# A minibinder against a Bacillota Mutator protein

The starting design was a 77-residue minibinder modelled against a Mutator protein from Bacillota, with a strand paired along the target's C-terminal strand and two helices resting beside it.

Target sequence: MKLKQAYTVIYIKDKTTNKFLFLYRNKKKNDINHGKYIGIGGKIEPGESKDECIMREVYEETNLTLNTFYYMGEVRYIDIGSSTYEKMYVYYSDDYTGEIKECSEGTLKFMSEKEFYASPHWAEDKIFLDYALKNIPFKSVDYYYLNGFNFKTILLNR

Starting design: SAVEEFESLIAELNSLIDLIGDAEGDEELRAYYKSERRKVMRKIKAHVVANDAALRAAGYIVEANINDDGDGDEPAR

This is the structural model for those sequences.
């Protein structure tokens, strides 16, 4: 299978409110994420490590600087029909400095877990979010997609 | 064990996905591998139904929707 693209995503918790920072994608209509709340992150650039990517994306999208962050696990989105996949490295943080600023890609919002799950989001992400939002690492999540056959697996760190 | 058999079935699925991708331009070979892939997908469904408790005990959570033998392509997320 061919890797099409690697991404990072982070779920950033405000310790005082226990709310997480999400990005509502509402600026571009041709965006696959348009009209959904997602975590902070983006594409890994050539020559960039996954850790470098998440620090850059957080600063660019939110104006925050991460002090510490924790790797949660990897997610693969496998398109069986094309024999291709995309990969996402998932992170958690509750330790940052700075104040959020307006994002060109959408609207930033701190949300409780209840608010987030009641809002537009990628429903399939729940399997890894149940662990990542609680700072519980997982080993891997694989999503397999083919017409008439869809399944997902999670392997926990056990 | 149930976990070892599951991991073997997933490895077989991944191998067939790779073989189909590598056989671009050879329709007869692709059709053969797609037939074998369907067999493996059915085995995975049956195995998960039969062994859910053992898989969960090993840290696997598996959700499967296997309805039809479609060869259609559906884009990833």

Binder residues G59, I61, E63, N65 and N67 formed a ladder of backbone hydrogen bonds with target L156, I154, K152, N150 and G148. Helix 1 lay against target M1, I80, S83, Y144 and F151, and helix 2 met target I80, L146 and F149. At the tail, binder R77 reached target Y77, W122 and D125. All structures and outcomes here were computed, and none was measured in an experiment.

## Helix 1, the paired strand and the tail

Step 1 introduced N14Y/E74D, which was predicted to underperform the starting design. Binder N14 had touched target M1 and hydrogen-bonded to target Y144, while binder E74 lay against target N147. The variant could not be placed reliably. Tyrosine may be too bulky to reproduce the asparagine's bond, though the shortened acid could also have contributed.

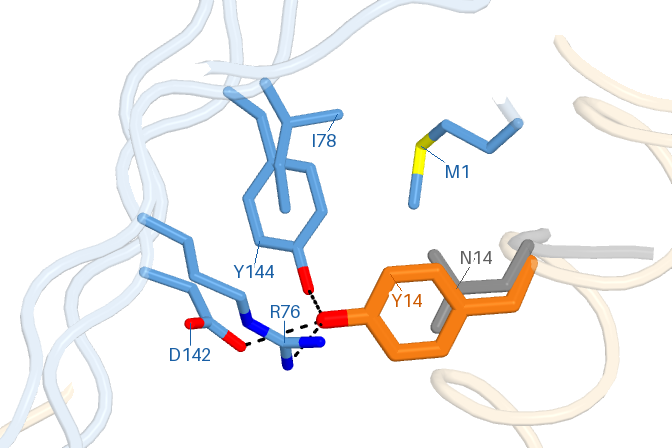
N14Y near target M1, D142 and Y144, with the old side chain gray, the new one orange and target residues blue. Only one of the repeated predictions is pictured each time, with dashes for its possible hydrogen bonds; some don't hold up in repeat predictions, and the text doesn't count them.

In step 2, the I61M/E63N/A64I variant, the modelled interaction was weakened. Binder I61 had rested on target I154, E63 had formed a salt bridge with target K152, and A64 had grazed target N150 and F151. No dependable pose emerged. Losing a strand-favoring isoleucine along with the charge pair plausibly loosened the strand.

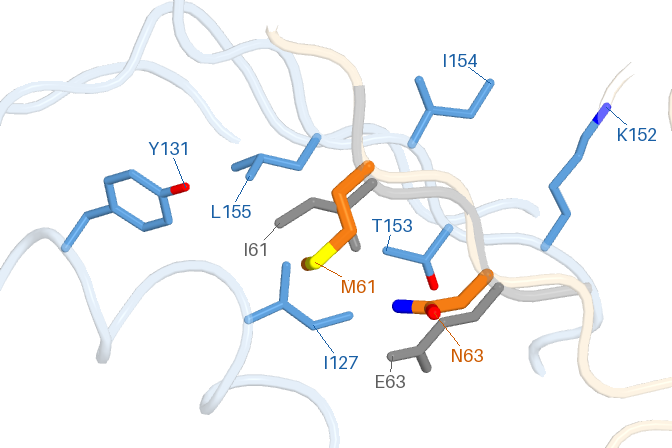
I61M/E63N beside target I127, K152, T153 and I154.

With M41E/E63A in step 3, the binder was predicted to grip the target far worse. Binder M41 had covered target L146 and F149, a greasy patch poorly suited to a carboxylate, and alanine could not keep the salt bridge to target K152. The variant's placement was uncertain, and the two costs could not be separated.

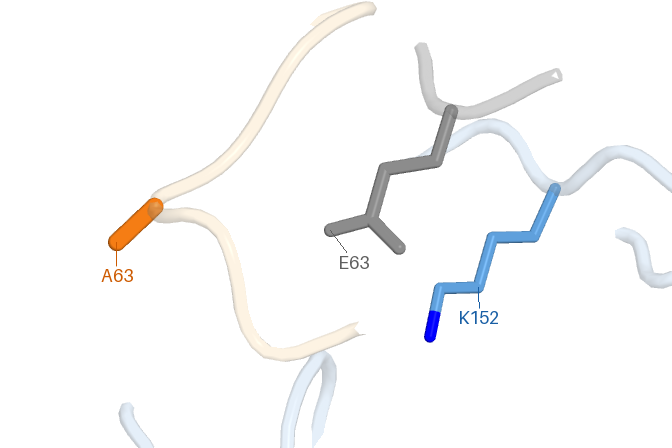
E63A and target K152, with the variant laid onto the earlier design's pose.

After G21T/A76M in step 4, the binder showed a loss in predicted affinity. Binder G21 had only brushed target S83, while A76 sat against target D79 with a backbone hydrogen bond. Both substitutions added bulk where room may have been limited, but there was no trustworthy pose to confirm crowding.

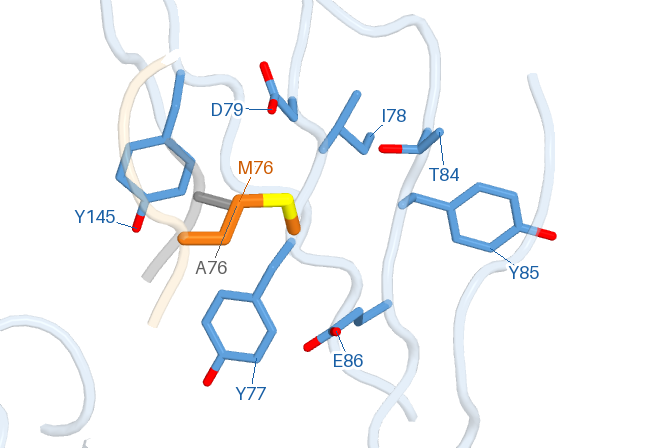
A76M among target Y77, D79, Y85 and Y145.

Step 5, N14D/E63D, fell below the starting design in the prediction. It put a charge on the binder side chain that bonded to target Y144 and shortened the one that reached target K152. Either could have disturbed a polar contact, although the model settled on no clear arrangement.

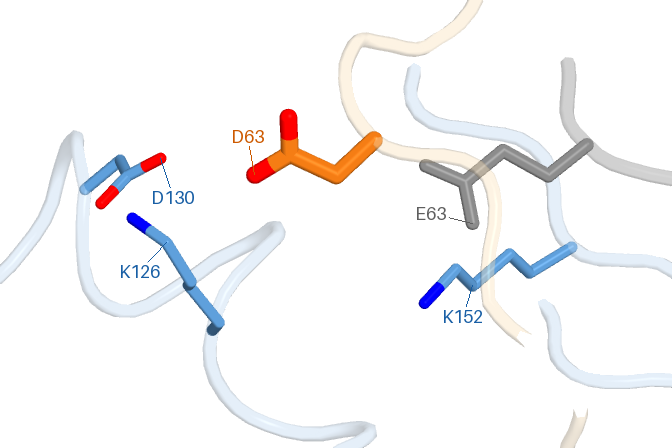
E63D near target K126, D130 and K152, overlaid on the earlier design's pose.

In step 6, the I10Y/D18L/Y60R variant, the computed interaction was greatly weakened. Binder I10 had pressed against target F151, D18 had hydrogen-bonded to the backbone of target M1, and Y60 had covered target L155. No reliable pose remained. Leucine cannot make that side-chain bond, and the other substitutions brought more polar groups to hydrophobic contacts, so all three were plausible causes.

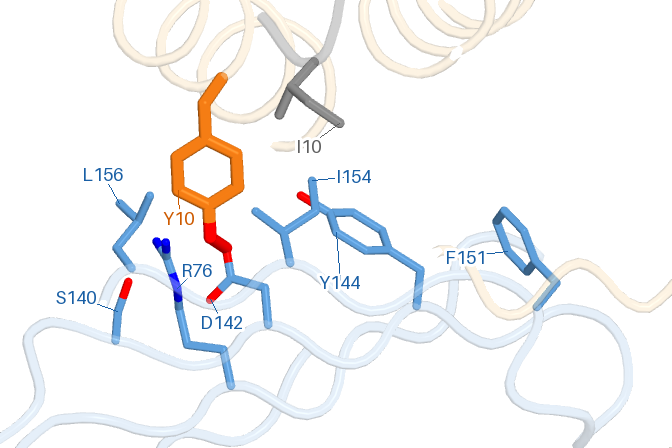
I10Y facing target Y144, F151, I154 and L156.

With G59Y/V62Y in step 7, the binder was expected to hold the target far less well. Binder G59 had paired with the backbone of target L156, and V62 had leaned on target T153. The new complex was poorly defined. Two large rings may have obstructed strand pairing, or the loop may have needed glycine's conformational freedom.

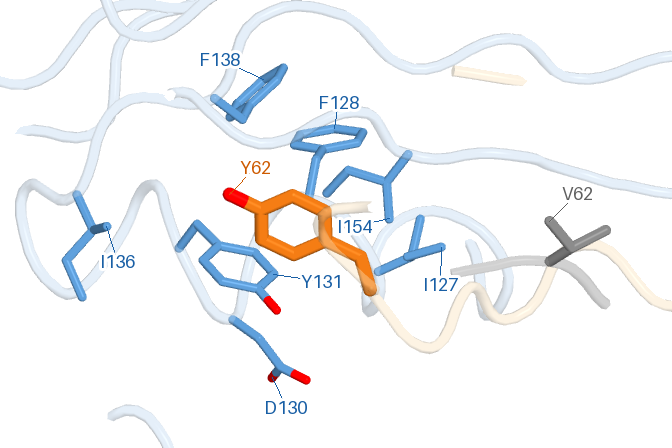
V62Y laid onto the earlier design's pose, with target I127, Y131, F138 and I154.

## The strand and its neighboring helices

After E63D/A64F in step 8, predicted affinity was about level with the starting design, which was retained. Binder D63 made its backbone bond with target T153 instead of K152, and the salt bridge disappeared. Binder F64 lay on target K152, whereas alanine had grazed N150 and F151. Binder I66 and N67 lost their contacts with target F149 and G148. The strand seemed to have slipped along its partner, perhaps offsetting the losses with the new ring contact.

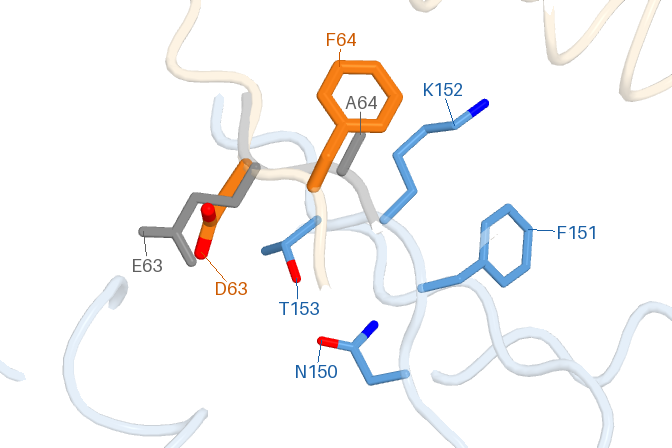
E63D/A64F alongside target N150, F151, K152 and T153.

Step 9, V40T/K43R/A64F, was predicted to outperform the starting design and became the working design. Binder F64 now nestled against target F149 and F151, an aromatic surface that alanine was too small to cover. Binder R37 gained contact with target L146, N65 with target N150, and D68 with target F149, while binder I66 and N67 let go of target F149 and G148. Binder positions 40 and 43 made no steady target contact before or after. The ring was therefore the likeliest explanation, though it was not tested alone.

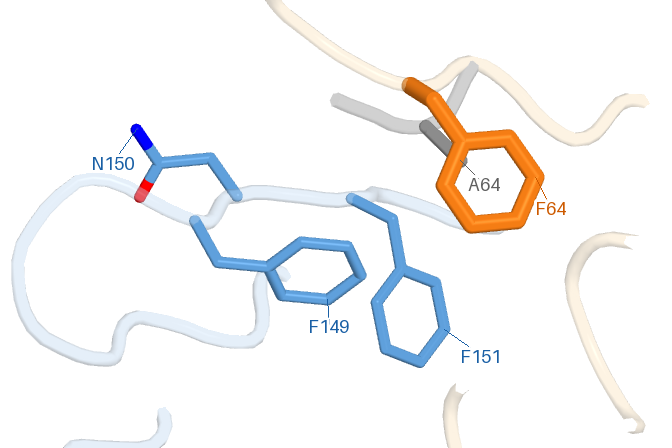
A64F beside target F149, N150 and F151.

In step 10, the G21Y/V62E variant, the modelled interaction was much weaker than the working design's. Binder G21 had by now acquired a backbone hydrogen bond to target S83, and V62 still met target T153. The variant had no convincing placement. Exchanging a compact, strand-favoring valine for a charged residue may have undermined the pairing, with the tyrosine's share unresolved.

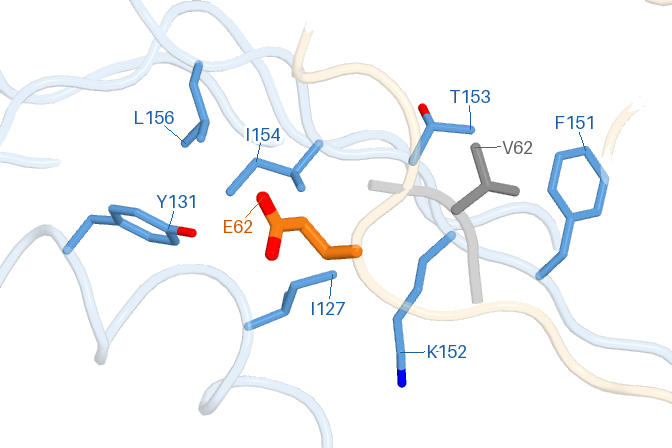
V62E overlaid on the earlier design's pose, near target F151, K152, T153 and I154.

With A46D/F64P/G72A in step 11, the predicted grip worsened. Binder P64 only skimmed target N150, giving up the ring contacts with target F149 and F151. Proline also lacks a backbone NH and fits strands poorly. Binder position 46 still had no steady target contact, and position 72 lost a faint one with target N147. Binder N67 gained contact with target G148, but R37 and D68 parted from target L146 and F149.

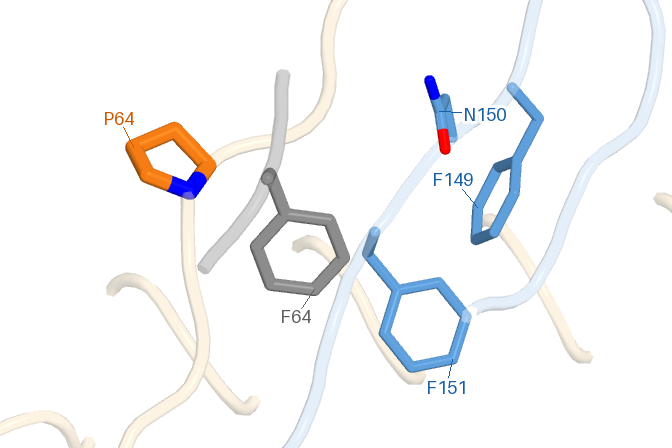
F64P next to target F149, N150 and F151.

## The strand entrance and helix 1

After G59S/I61L in step 12, computed affinity fell relative to the working design. The backbone bonds to target L156 and I154 were both lost. Binder S59 merely brushed target L155 and L156, and L61 made glancing contact with target I127, T153 and I154. Binder V62, R37 and D68 also came away from target T153, L146 and F149, respectively. Glycine's flexibility and isoleucine's β-branching may have helped seat this end of the strand.

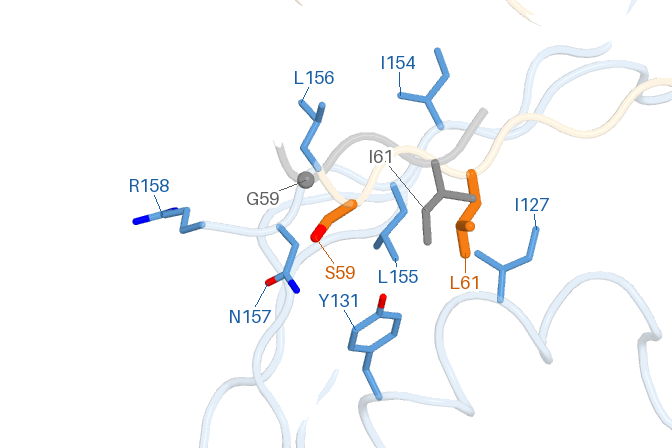
G59S/I61L near target I127, I154, L155 and L156.

Step 13, I10M/G21Y, underperformed the working design in the model. Binder M10 met target Y144 where isoleucine had met F151, and Y21 rested on target S83 without the earlier backbone bond. Binder N14, R37 and D68 lost their packing against target M1, L146 and F149. Because G21Y was compatible with a defined pose here, V62E seemed the more likely source of the larger loss in step 10.

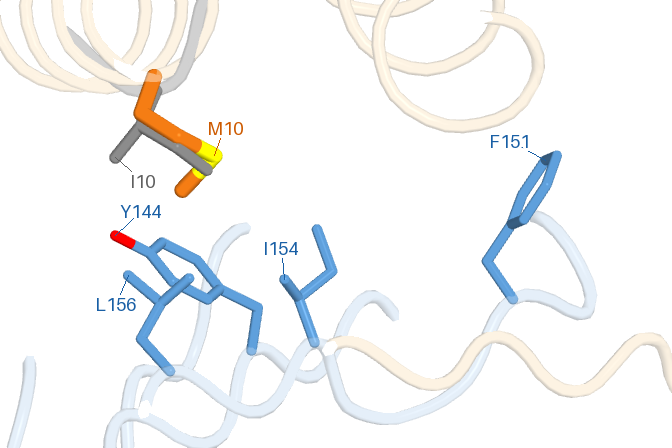
I10M among target Y144, F151, I154 and L156.

In step 14, the A58P/G59N/V62S variant, the predicted interaction was sharply weakened. Binder A58 had lightly touched target L155, G59 had bonded to target L156, and V62 had contacted target T153. No credible pose was found. Proline followed by a non-glycine residue may have distorted the turn into the strand, while serine offered less nonpolar surface than valine.

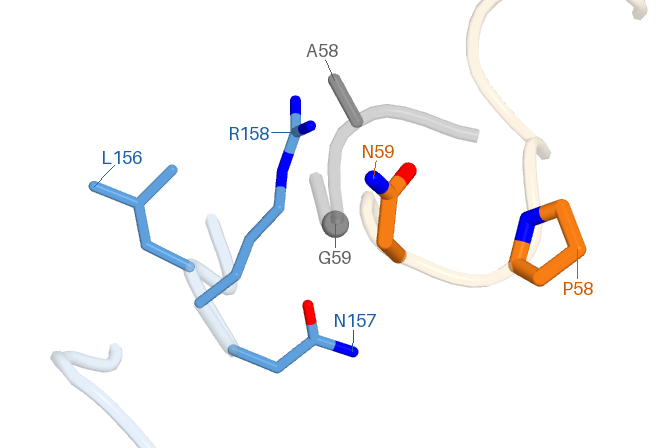
A58P/G59N beside target L156, N157 and R158.

With F6T/E63Q/F64N in step 15, the binder was modelled as gripping far worse. Binder F6 had only grazed target T153, but E63 had supplied the charge opposite target K152, and F64 the ring against target F149 and F151. The variant's position was unresolved. Replacing both phenylalanines with small polar residues could have harmed the binder's own core as well as the interface.

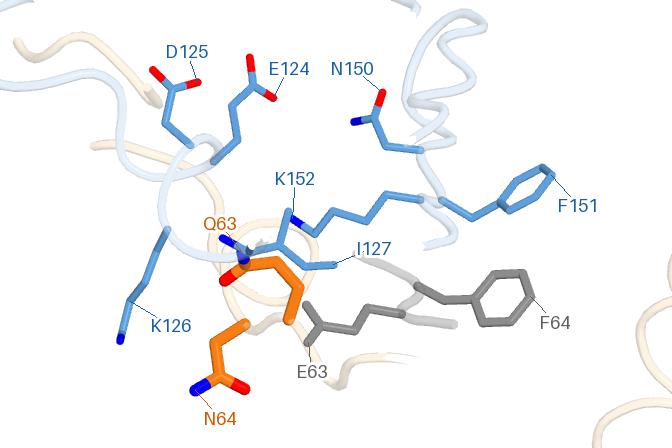
E63Q/F64N laid onto the earlier design's pose, with target N150, F151 and K152.

After I10V/G59S/I61L in step 16, expected affinity was lower than the working design's. The pose shifted: binder S59 lay against target R158 and L61 against target I127 and L156, without the former backbone bonds. Binder V10 left target F151 and scarcely reached target Y144 and L155. Binder L13, R37 and M41 lost contact with target F151, L146 and F149, respectively. As in step 12, modest-looking substitutions accompanied a loss of strand pairing, and the new contacts apparently did not compensate.

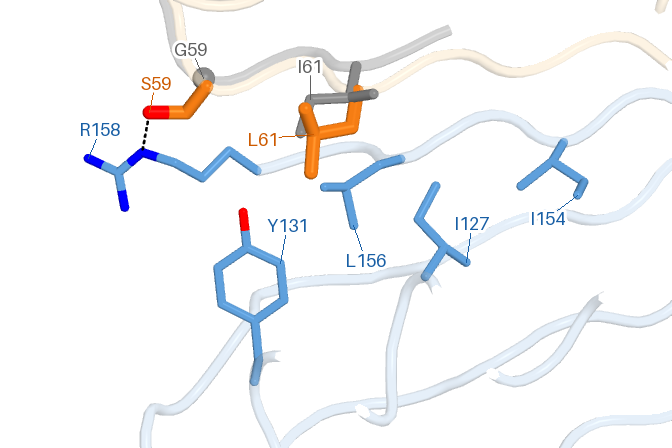
G59S/I61L with target I127, Y131, I154, L156 and R158.

## The helix faces and the loop beyond the strand

Step 17, D18E/E63A/D68W, was predicted to fall far short of the working design. Binder D18 had bonded to the backbone of target M1, E63 had paired with target K152, and D68 had touched target F149. Tryptophan might seem suited to that aromatic neighbor, but no reliable pose resulted. E63A had also featured in the large loss of step 3, making it a suspect, though it was never isolated.

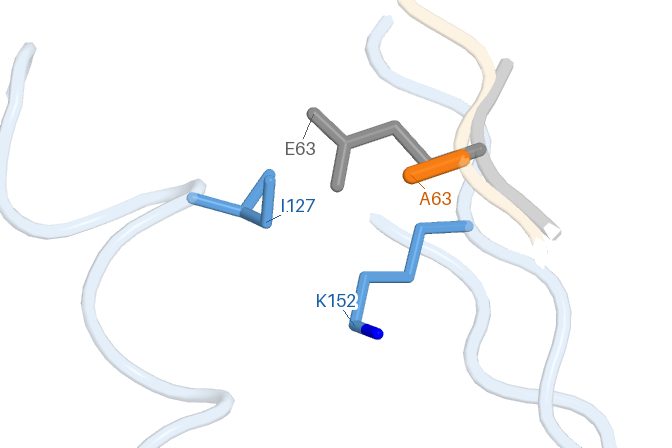
E63A near target I127 and K152.

In step 18, the V3A/R37A variant, the predicted interaction was greatly strengthened, and both substitutions were kept. Binder position 3 had no steady target contact in either form. Binder R37 had lain across target I80 and L146, whereas A37 just brushed I80. Other helix 2 residues now engaged: R30 hydrogen-bonded to the backbone of target G81, K34 rested against the same glycine, and R38 reached target L146. Binder N65 lost its packing against target N150 but kept the backbone bond. Removing the long arginine probably let the helix settle closer, although a contribution from V3A could not be excluded.

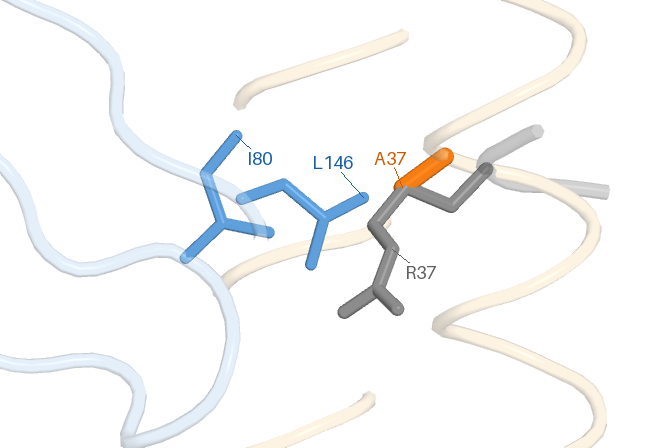
R37A opposite target I80 and L146.

## The whole interface

The best design came from step 18 and carried V3A/R37A/V40T/K43R/A64F. It was predicted to bind far better than the starting design, with a confidently modelled interface.

Final design: SAAEEFESLIAELNSLIDLIGDAEGDEELRAYYKSEARKTMRRIKAHVVANDAALRAAGYIVEFNINDDGDGDEPAR

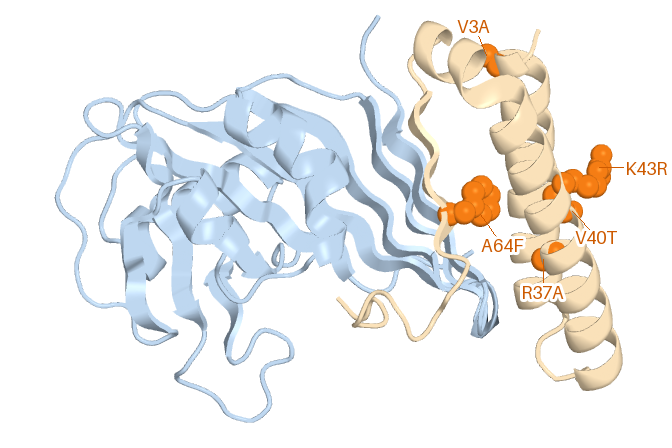
The final complex, with the target pale blue, the binder pale orange and side chains that differ from the start as orange spheres.

The predictions favored a binder that paired its backbone with target N150 through L156. The preferred binder residues were glycine at 59, β-branched hydrophobics at 61 and 62, and glutamate at 63 opposite target K152. Every variant altering 59, 61 or 62 fared worse, and those altering 62 fared far worse. Only with E63D/A64F was the salt bridge given up without a net predicted cost.

They also favored hydrophobic cover over target Y144, L146, F149 and F151, supplied by binder I10, L13, I17, M41 and an aromatic ring at 64. Around that patch, binder N14 and D18 hydrogen-bonded to target Y144 and M1, and binder R77 paired with target D125. A small residue at binder position 37 accompanied broader contact along helix 2.

Since substitutions always came in groups, these single-position preferences remained inferences. The predictions argued against a charge at binder position 41 or 62, proline or a small polar residue at 64, a long side chain at 37, and changes to the turn that led into the paired strand.